Target, a TetR-family transcriptional regulator from Micrococcales: MSKERILSTADARRSDVLSAATQAFGRTGYWGTNTTEIARDAGISQAYLYRLFANKEELFVAVIGEIHNLFRDEIDRILAETPREDALQALLSPSSTERTGGSDAGKVLLHASAASNVEPIGVAVRQCYSDQADYLSSRGLNDEEIRSYFAWSQYANALRAAGIGADVEGGALQRLLPH

Starting binder, a 69-residue minibinder: MSELEKEIIAILDKAFDEKYDKLQEAYQEAIKNGASPEEIERLEEAQDELVENFQKKVKAVEDLFEKLQ

Structure prediction before any mutation:
């Protein structure tokens, strides 16, 4: 009896790298995150990381793209399964947040806006906003609904980045939590 | 053929990781010792060149094996 050799899973996993990068960038932003830390967190070598991505900028742009795909899929799901008048609220729900990468993804989107002076990052951010706005409009949301979605989404991201969540105990901070 | 390609890539990976680790050690030591901005920039440029050369070598290997199929 013999068994075939098992291929290393660490060598094959672009999506694992993007997940580790999302967590790292969510914690410390574009400027504060080191690719050495990302490789370590992902359990891969530096060589493997640089075979996938030329530099930190390209990795960050790839993370933005992955998060955008998660939001596109969630928009599709919500609009297919939820009455139109409830869709905006459903898109902003905790379960939708969890399906779109959770707190770390929201923090990355905030950091990406702050790093938009780096031209490829700014291009990626503006393209994501444009694509999402056009997609929501094509699915029947009006401009006020679209602006409300972006406004509440970014407000939530700002609270998450500041460590202000539903588990915060303190009178003044609780006033800030969305319903 | 793909097995041989994997072995060559693994050799390139190992050589790169060893050189990268040495540059990172030199960079951290330079920071610790308060090296000049010019010396820090030189170390950063050396790292960029190492990465670029590695990526070129990997691509050359991949292109070679593509032509052999």
């Amino acid at each position: 009896m013999s068994k075939e050799r098992i291929l290393s899973t660490a060598d094959a996993r672009r999506s694992d790298v993007l997940s580790a990068a999302t967590q790292a960038f969510g914690r410390t932003g574009y400027w504060g995150t080191n690719t050495t830390e990302i490789a370590r967190d992902a359990g891969i070598s530096q060589a493997y990381l640089y075979r996938l991505f030329a530099n930190k900028e390209e990795l960050f742009v790839a993370v933005i793209g992955e998060i955008h795909n998660l939001f596109r899929d969630e928009i599709d799901r919500i609009l297919a399964e939820t009455p139109r008048e409830d869709a905006l609220q459903a898109l902003l729900s905790p379960s939708s947040t969890e399906r779109t990468g959770g707190s770390d993804a929201g923090k990355v989107l905030l950091h990406a806006s702050a790093a938009s002076n780096v031209e490829p990052i700014g291009v990626a951010v503006r393209q994501c906003y444009s694509d999402q706005a056009d997609y929501l409009s094509s699915r029947g949301l009006n401009d006020e609904e679209i602006r409300s979605y972006f406004a509440w989404s970014q407000y939530a991201n700002a609270l998450r980045a500041a460590g202000i969540g539903a588990d915060v105990e303190g009178g003044a901070l609780q006033r800030l939590l969305p319903h | 053929m793909s097995e041989l390609e994997k072995e060559i890539i693994a050799i390139l990976d190992k050589a790169f990781d060893e050189k990268y680790d040495k540059l990172q050690e030199a960079y951290q030591e330079a920071i610790k010792n308060g090296a000049s901005p010019e010396e820090i920039e030189r170390l950063e440029e050396a790292q960029d060149e190492l990465v670029e050369n590695f990526q070129k070598k990997v691509k050359a290997v991949e292109d070679l094996f593509e032509k052999l199929q």

The site centers on the target's helical residues Gln46, Ala47, Tyr50 and Arg51, with Thr36 and the loop residues Asn34 and Ala54 nearby. From the binder's first helix, Ile9, Asp13, Phe16, Asp17 and Tyr20 meet this surface, and from its second, Val51, Phe54, Gln55 and Val58. All structures and binding outcomes here are a model's predictions, not measurements. Each variant is built on, and compared with, the best binder so far, called the working design.

What happens when the binder takes the swaps F16V and V51I?

Prediction: Binding is much less likely, by the model, which cannot place the variant reliably. The binder's Phe16 covered the target's Gln46, Ala47 and Tyr50, and its Val51 also lay against that tyrosine. Valine probably cannot fill the ring's space, though the larger isoleucine may contribute.

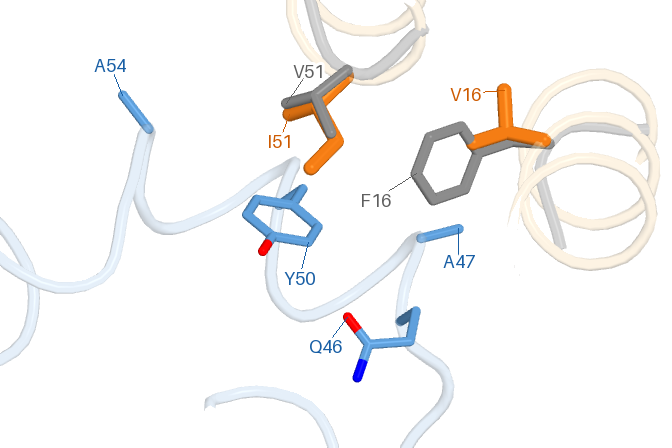
V51I and F16V laid onto the earlier pose near target Gln46, Ala47 and Tyr50, with old side chains gray, new ones orange and target residues blue. Each close-up shows one of several predicted models, with close polar atoms joined by dashes; the discussion ignores those that don't recur across predictions.

How do F16V, D17M, Y20K and F54I fare together?

Prediction: The calculation strongly disfavors them and finds no dependable placement. Three aromatic rings that covered the target from Gln46 to Arg51 disappear at once. Methionine also cannot replicate the hydrogen bonds from the binder's Asp17 to the backbone of target Gln46 and Ala47.

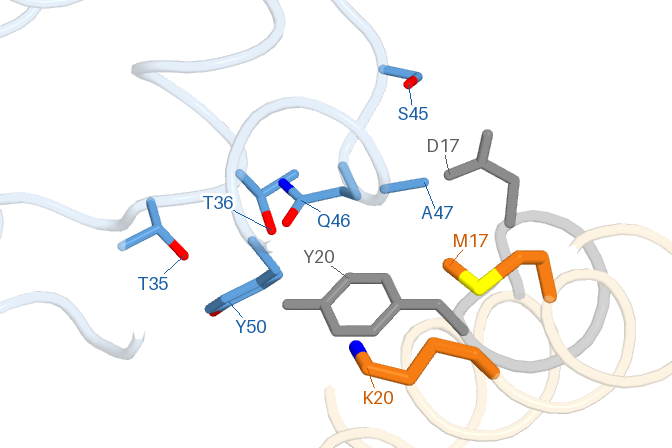
Y20K and D17M laid onto the earlier pose near target Gln46, Ala47 and Tyr50.

What about P37F and E41K?

Prediction: Predicted binding is improved, and this becomes the working design. Neither position, both in the binder's second helix, touches the target consistently before or after, so contacts do not explain the gain.

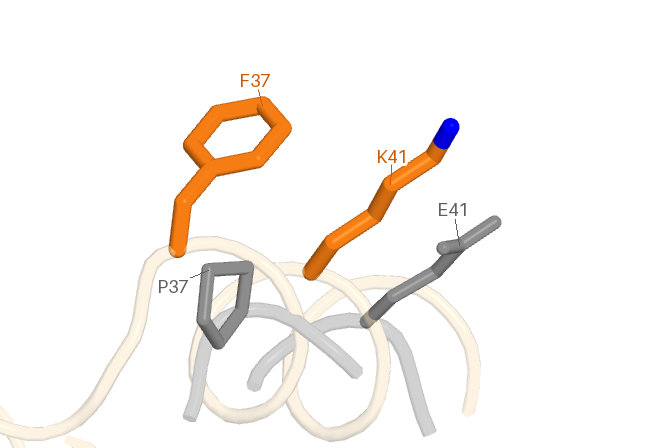
P37F and E41K, with no target residue close enough to draw.

What follows from F16Q, D17Y and Y20F?

Prediction: Predicted binding is sharply reduced, with no trustworthy complex. In the binder, Phe16's ring gives way to a polar amide, and a bulky tyrosine replaces the aspartate bonded to the backbone of target Ala47. Position 20, which lay on target Gln46 and Tyr50, loses its hydroxyl. Any of these could matter.

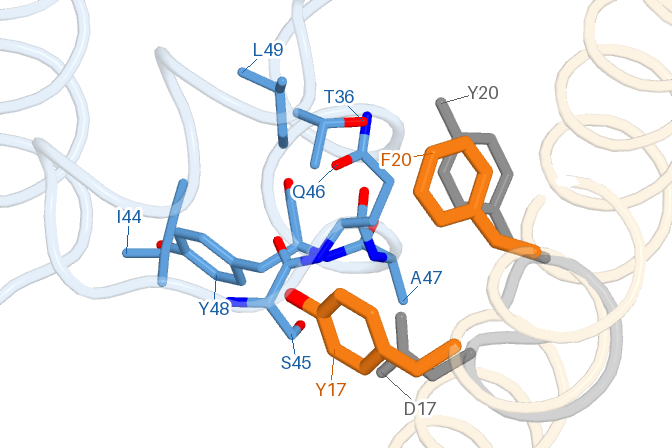
D17Y and Y20F laid onto the earlier pose near target Thr36, Gln46 and Ala47.

How does the model judge Y27W with Q55H?

Prediction: It rates the variant far less likely to bind and leaves its position uncertain. The binder's Tyr27 had no lasting contact, whereas its Gln55 hydrogen-bonded to the backbone of target Tyr50 and Ala54. A shorter, stiffer histidine may be unable to reach both.

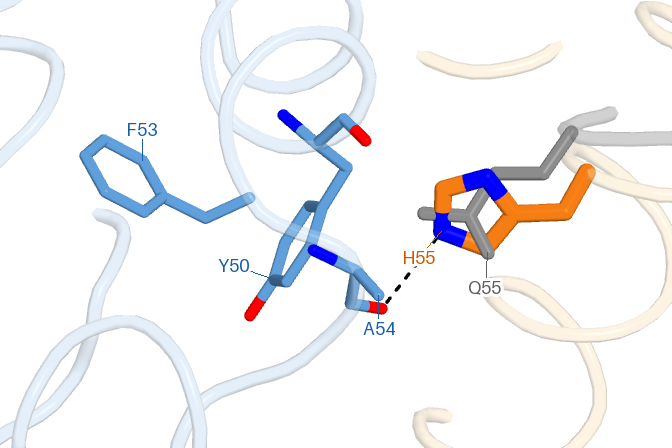
Q55H beside target Tyr50, Phe53 and Ala54.

What do D17T, Y20S and Q47M do?

Prediction: They are heavily disfavored by the calculation, and no reliable arrangement emerges. Serine is too small to cover target Gln46 and Tyr50 as the binder's Tyr20 did, and threonine may miss Asp17's bond to the target backbone. The binder's Gln47, in its second helix, had no regular contact to lose.

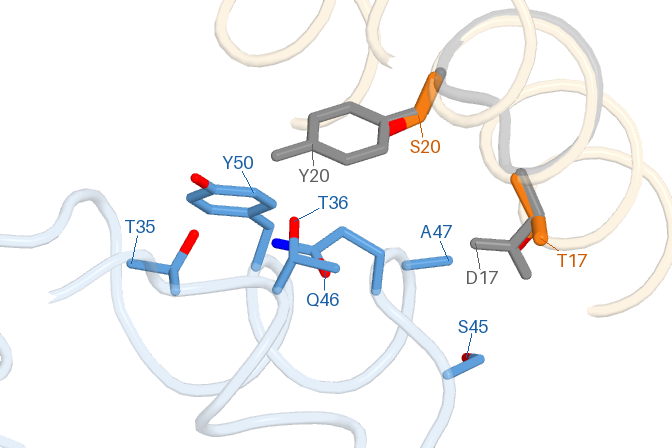
Y20S and D17T laid onto the earlier pose near target Gln46, Ala47 and Tyr50.

And Y20S paired with Q55M?

Prediction: Predicted binding drops steeply, and the binder shifts on the target. Its Ser20 leaves target Gln46 and Tyr50 to hydrogen-bond with Thr36, while its Met55 rests on Tyr50 without the former backbone bonds. The binder's Gln24 reaches target Asn34, but its Ile9, Phe54 and Val58 all leave Arg51. The new contacts seem a poor exchange for that packing.

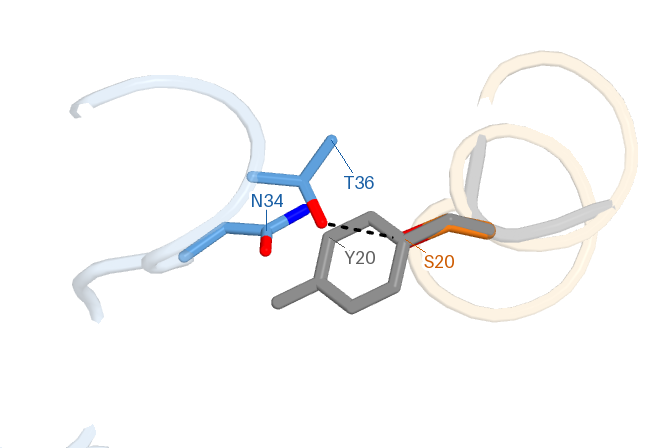
Y20S near target Asn34 and Thr36, with the old binder laid onto the new pose.

What comes of I9M, F16W, D17F and Y20M?

Prediction: The variant is much less likely to bind, by the model, and has no well-defined pose. The binder's Ile9 lay on target Arg51, and the other three positions lined Gln46, Ala47 and Tyr50. Larger rings at 16 and 17 may crowd that patch, and phenylalanine's side chain cannot hydrogen-bond to its backbone.

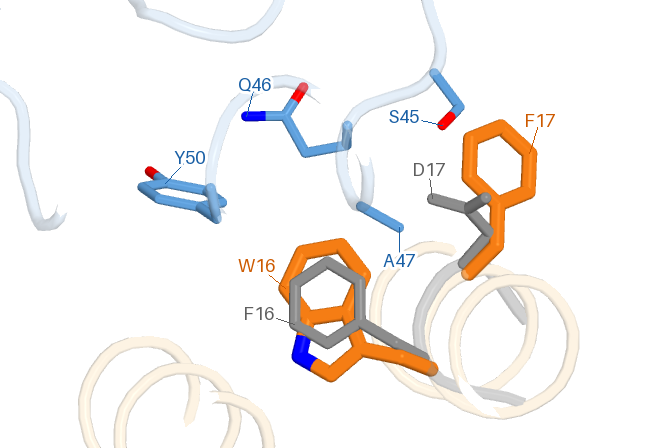
D17F and F16W laid onto the earlier pose near target Gln46, Ala47 and Tyr50.

Where do D17E, Y20W and V58T lead?

Prediction: The calculation favors them, and all three are carried forward. The binder's Trp20 still covers target Gln46 and Tyr50 and adds a hydrogen bond to Thr36, pairing a broad ring with an NH donor. Its longer Glu17 bonds to the backbone of Gln46 as well as Ala47, and its Thr58 hydrogen-bonds to target Arg51 where valine only packed. Binder Phe54 gains target Tyr50, while binder Ile9 leaves Arg51. No single swap can claim the gain.

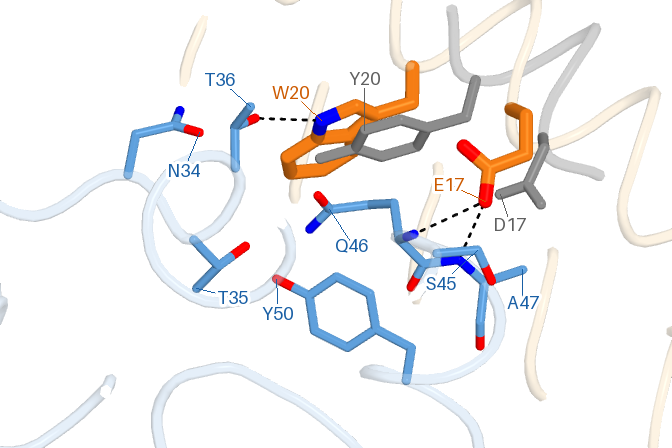
Y20W and D17E near target Thr36, Gln46, Ala47 and Tyr50.

What is the effect of E17F, Q24K, V51Q and F54L?

Prediction: Predicted binding is greatly reduced, and the placement becomes unreliable. The swaps remove the binder's Glu17, bonded to the target backbone, and its Gln24, bonded to target Asn34 and Thr36. They also make binder position 51 polar and position 54 smaller, probably weakening the nonpolar cover over target Tyr50.

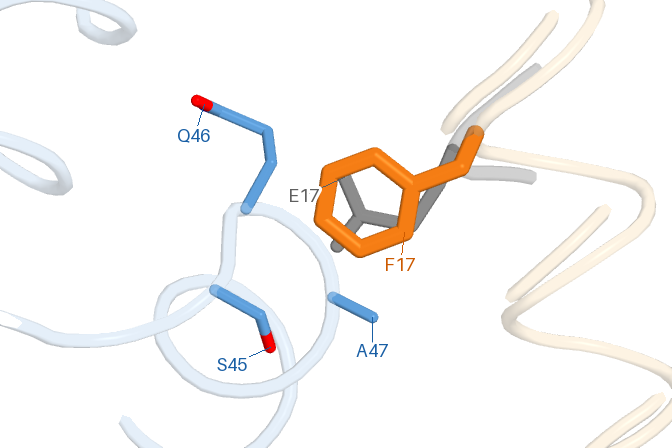
E17F laid onto the earlier pose near target Ser45, Gln46 and Ala47.

How about Q47N, F54V and Q55A?

Prediction: The model finds binding far less likely and settles on no clear complex. All three shorten side chains in the binder's second helix. Gln47 had bonded to target Asn34, Phe54 spanned target Ala47, Tyr50 and Arg51, and Gln55 held the target backbone. The replacements plausibly fall short of these partners.

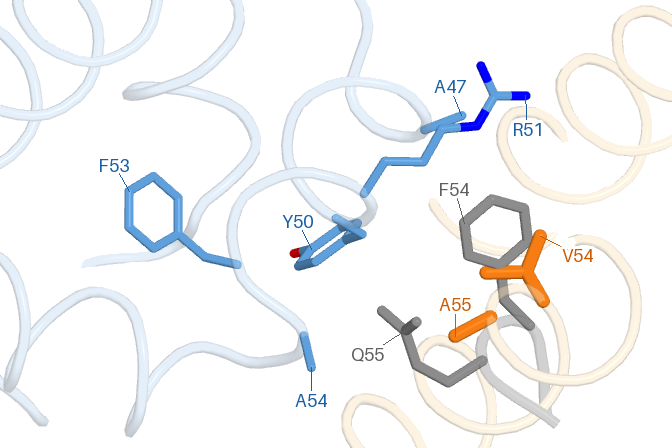
Q55A and F54V near target Ala47, Tyr50, Arg51 and Ala54.

What results from D13E, K14D, E17N and T58V?

Prediction: This variant is more likely to bind, by the model, and becomes the working design. The binder's Glu13 keeps aspartate's packing on target Ala47 and its salt bridge to Arg51, and the binder's Glu62 gains a second bridge to that arginine. Binder Val58 returns to packing there, Asn17 retains only the bond to target Ala47's backbone, and position 14 stays out of contact. Two acids around the positive arginine may outweigh the lost hydrogen bonds.

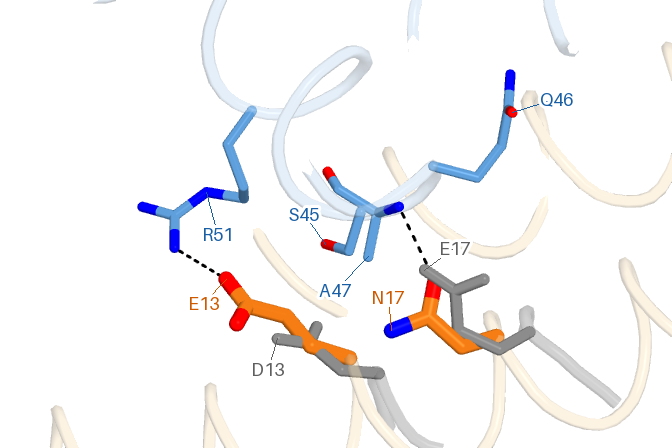
E17N and D13E near target Gln46, Ala47 and Arg51.

What happens with W20F and E44S?

Prediction: The pair is strongly disfavored by the calculation. The binder's Phe20 still lies on target Gln46 and Tyr50 but has no donor for Thr36, and its Ser44, unlike the glutamate, grazes target Trp31. The binder's Gln24, Tyr27 and Gln28 gain contacts around target Trp31 and Asn34, yet its Phe54 leaves Tyr50 and its Val58 leaves Arg51. Tryptophan may help seat both helices.

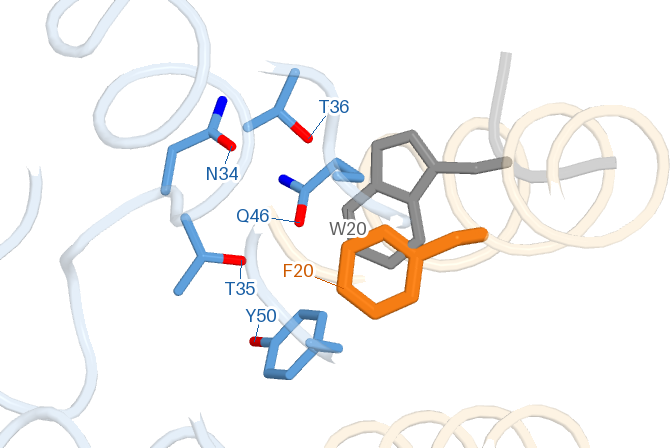
W20F near target Thr36, Gln46 and Tyr50.

How do F16W, N17T, Q47F and V58W turn out?

Prediction: Predicted binding falls a long way, with no credible pose. Tryptophans may overfill the spaces that the binder's Phe16 and Val58 occupied against target Tyr50 and Arg51, respectively. The binder also gives up the amides at 17 and 47 that bonded to target Ala47 and Asn34.

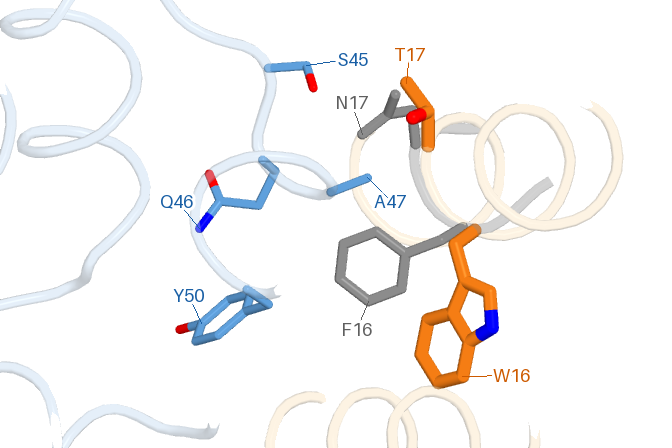
F16W and N17T laid onto the earlier pose near target Gln46, Ala47 and Tyr50.

What about N17D, W20Y, Q24D and F37P?

Prediction: Predicted binding is reduced, so the working design stays. The binder's Asp17 adds a bond to target Gln46's backbone, its Asp24 bonds to Asn34 as well as Thr36, and position 37 remains out of contact. Its Tyr20 hydrogen-bonds to Gln46 instead of Thr36. Binder Phe54 and Val58 again leave target Tyr50 and Arg51, suggesting that extra hydrogen bonds do not make up for this packing.

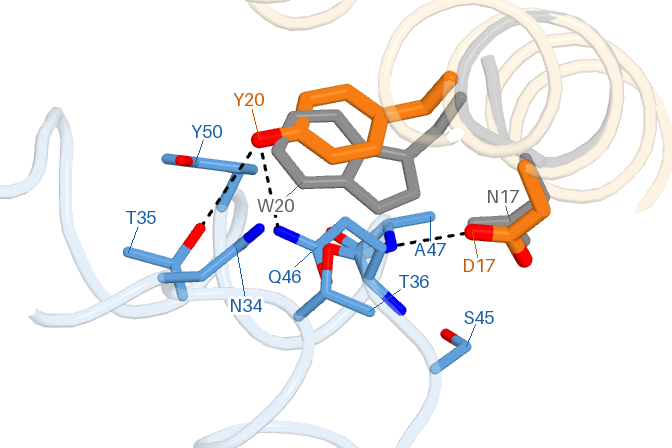
W20Y and N17D near target Thr36, Gln46, Ala47 and Tyr50.

What do E13G, Q24E, Q55F and E62M bring?

Prediction: Binding becomes much less likely, by the model, and the pose is uncertain. The binder loses both acids that paired with target Arg51, along with the amide at 55 that held the target backbone. Its Gln24, beside target Thr36, becomes charged, and glycine may also loosen its first helix.

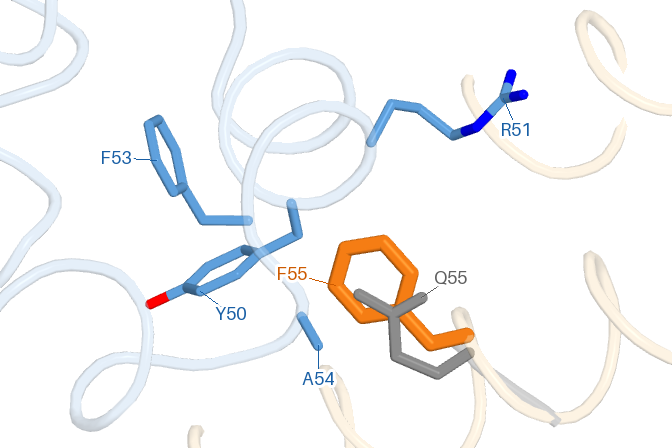
Q55F laid onto the earlier pose near target Tyr50, Arg51 and Ala54.

How does Q24A with I31Y compare?

Prediction: The calculation favors it, and both swaps are kept. The binder's Ala24 only brushes target Thr36, where glutamine had packed and hydrogen-bonded, so that bond appears dispensable. Binder position 31 has no consistent contact before or after, but its Tyr27 now rests on target Asn34. That may help, though the contacts explain the gain only weakly.

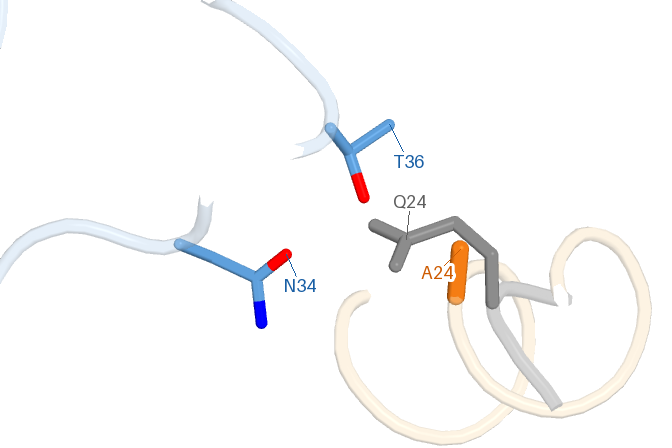
Q24A near target Asn34 and Thr36.

What follows from W20F, Y27W and Q28N?

Prediction: Predicted binding is reduced by a wide margin. The binder's Phe20 keeps the packing but loses tryptophan's hydrogen bonds to target Thr36 and Gln46. Its Trp27 extends from target Asn34 to Gly32, its Asn28 newly skims Asn34, and its Glu44 gains a salt bridge to target Lys56. However, binder Gln47, Phe54 and Val58 lose target Asn34, Tyr50 and Arg51, respectively. The last two losses accompany every replacement of Trp20, suggesting that it supports the second helix's fit.

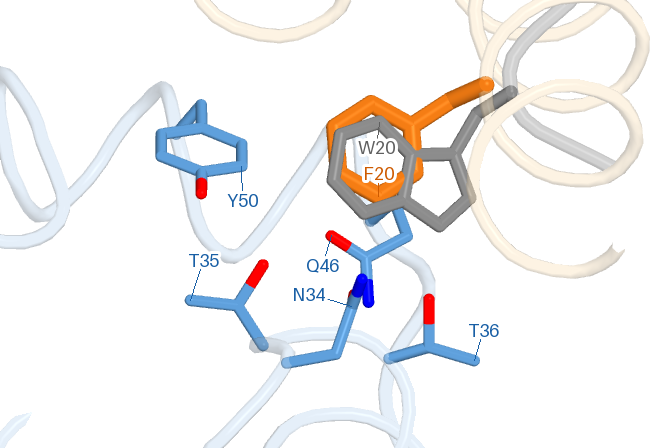
W20F near target Asn34, Thr36, Gln46 and Tyr50.

The best design overall carries D13E, K14D, D17N, Y20W, Q24A, I31Y, P37F and E41K. It has a confidently modelled interface and is predicted to be far more likely to bind than the start.

Final binder: MSELEKEIIAILEDAFNEKWDKLAEAYQEAYKNGASFEEIKRLEEAQDELVENFQKKVKAVEDLFEKLQ

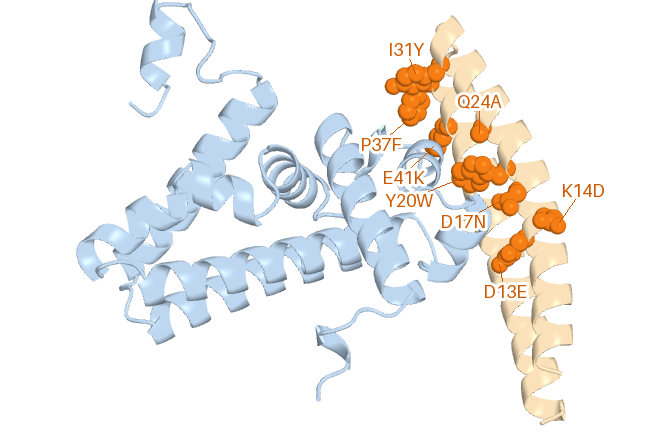
The whole final complex, with the target pale blue, the binder pale orange and side chains that differ from the start as orange spheres.

What does this target want from a binder?

The predictions favor aromatic cover over the target's Gln46, Ala47, Tyr50 and Arg51, supplied by the binder's Phe16, Trp20 and Phe54, with compact valines at 51 and 58. Trp20 also hydrogen-bonds to target Thr36 and Gln46. Acids at binder positions 13 and 62 suit target Arg51. The target's backbone suits an amide or acid at binder position 17 and glutamine at 55. At the edge, the binder's Tyr27 and Gln47 meet target Asn34, and alanine suffices at 24.

The calculations disfavor variants that replace the binder's Phe16, Phe54 or Gln55, put a nonpolar or aromatic side chain at 17, shrink Trp20, or trade central packing for peripheral contacts. Since swaps always came in groups, these preferences are inferred from recurring patterns rather than isolated effects.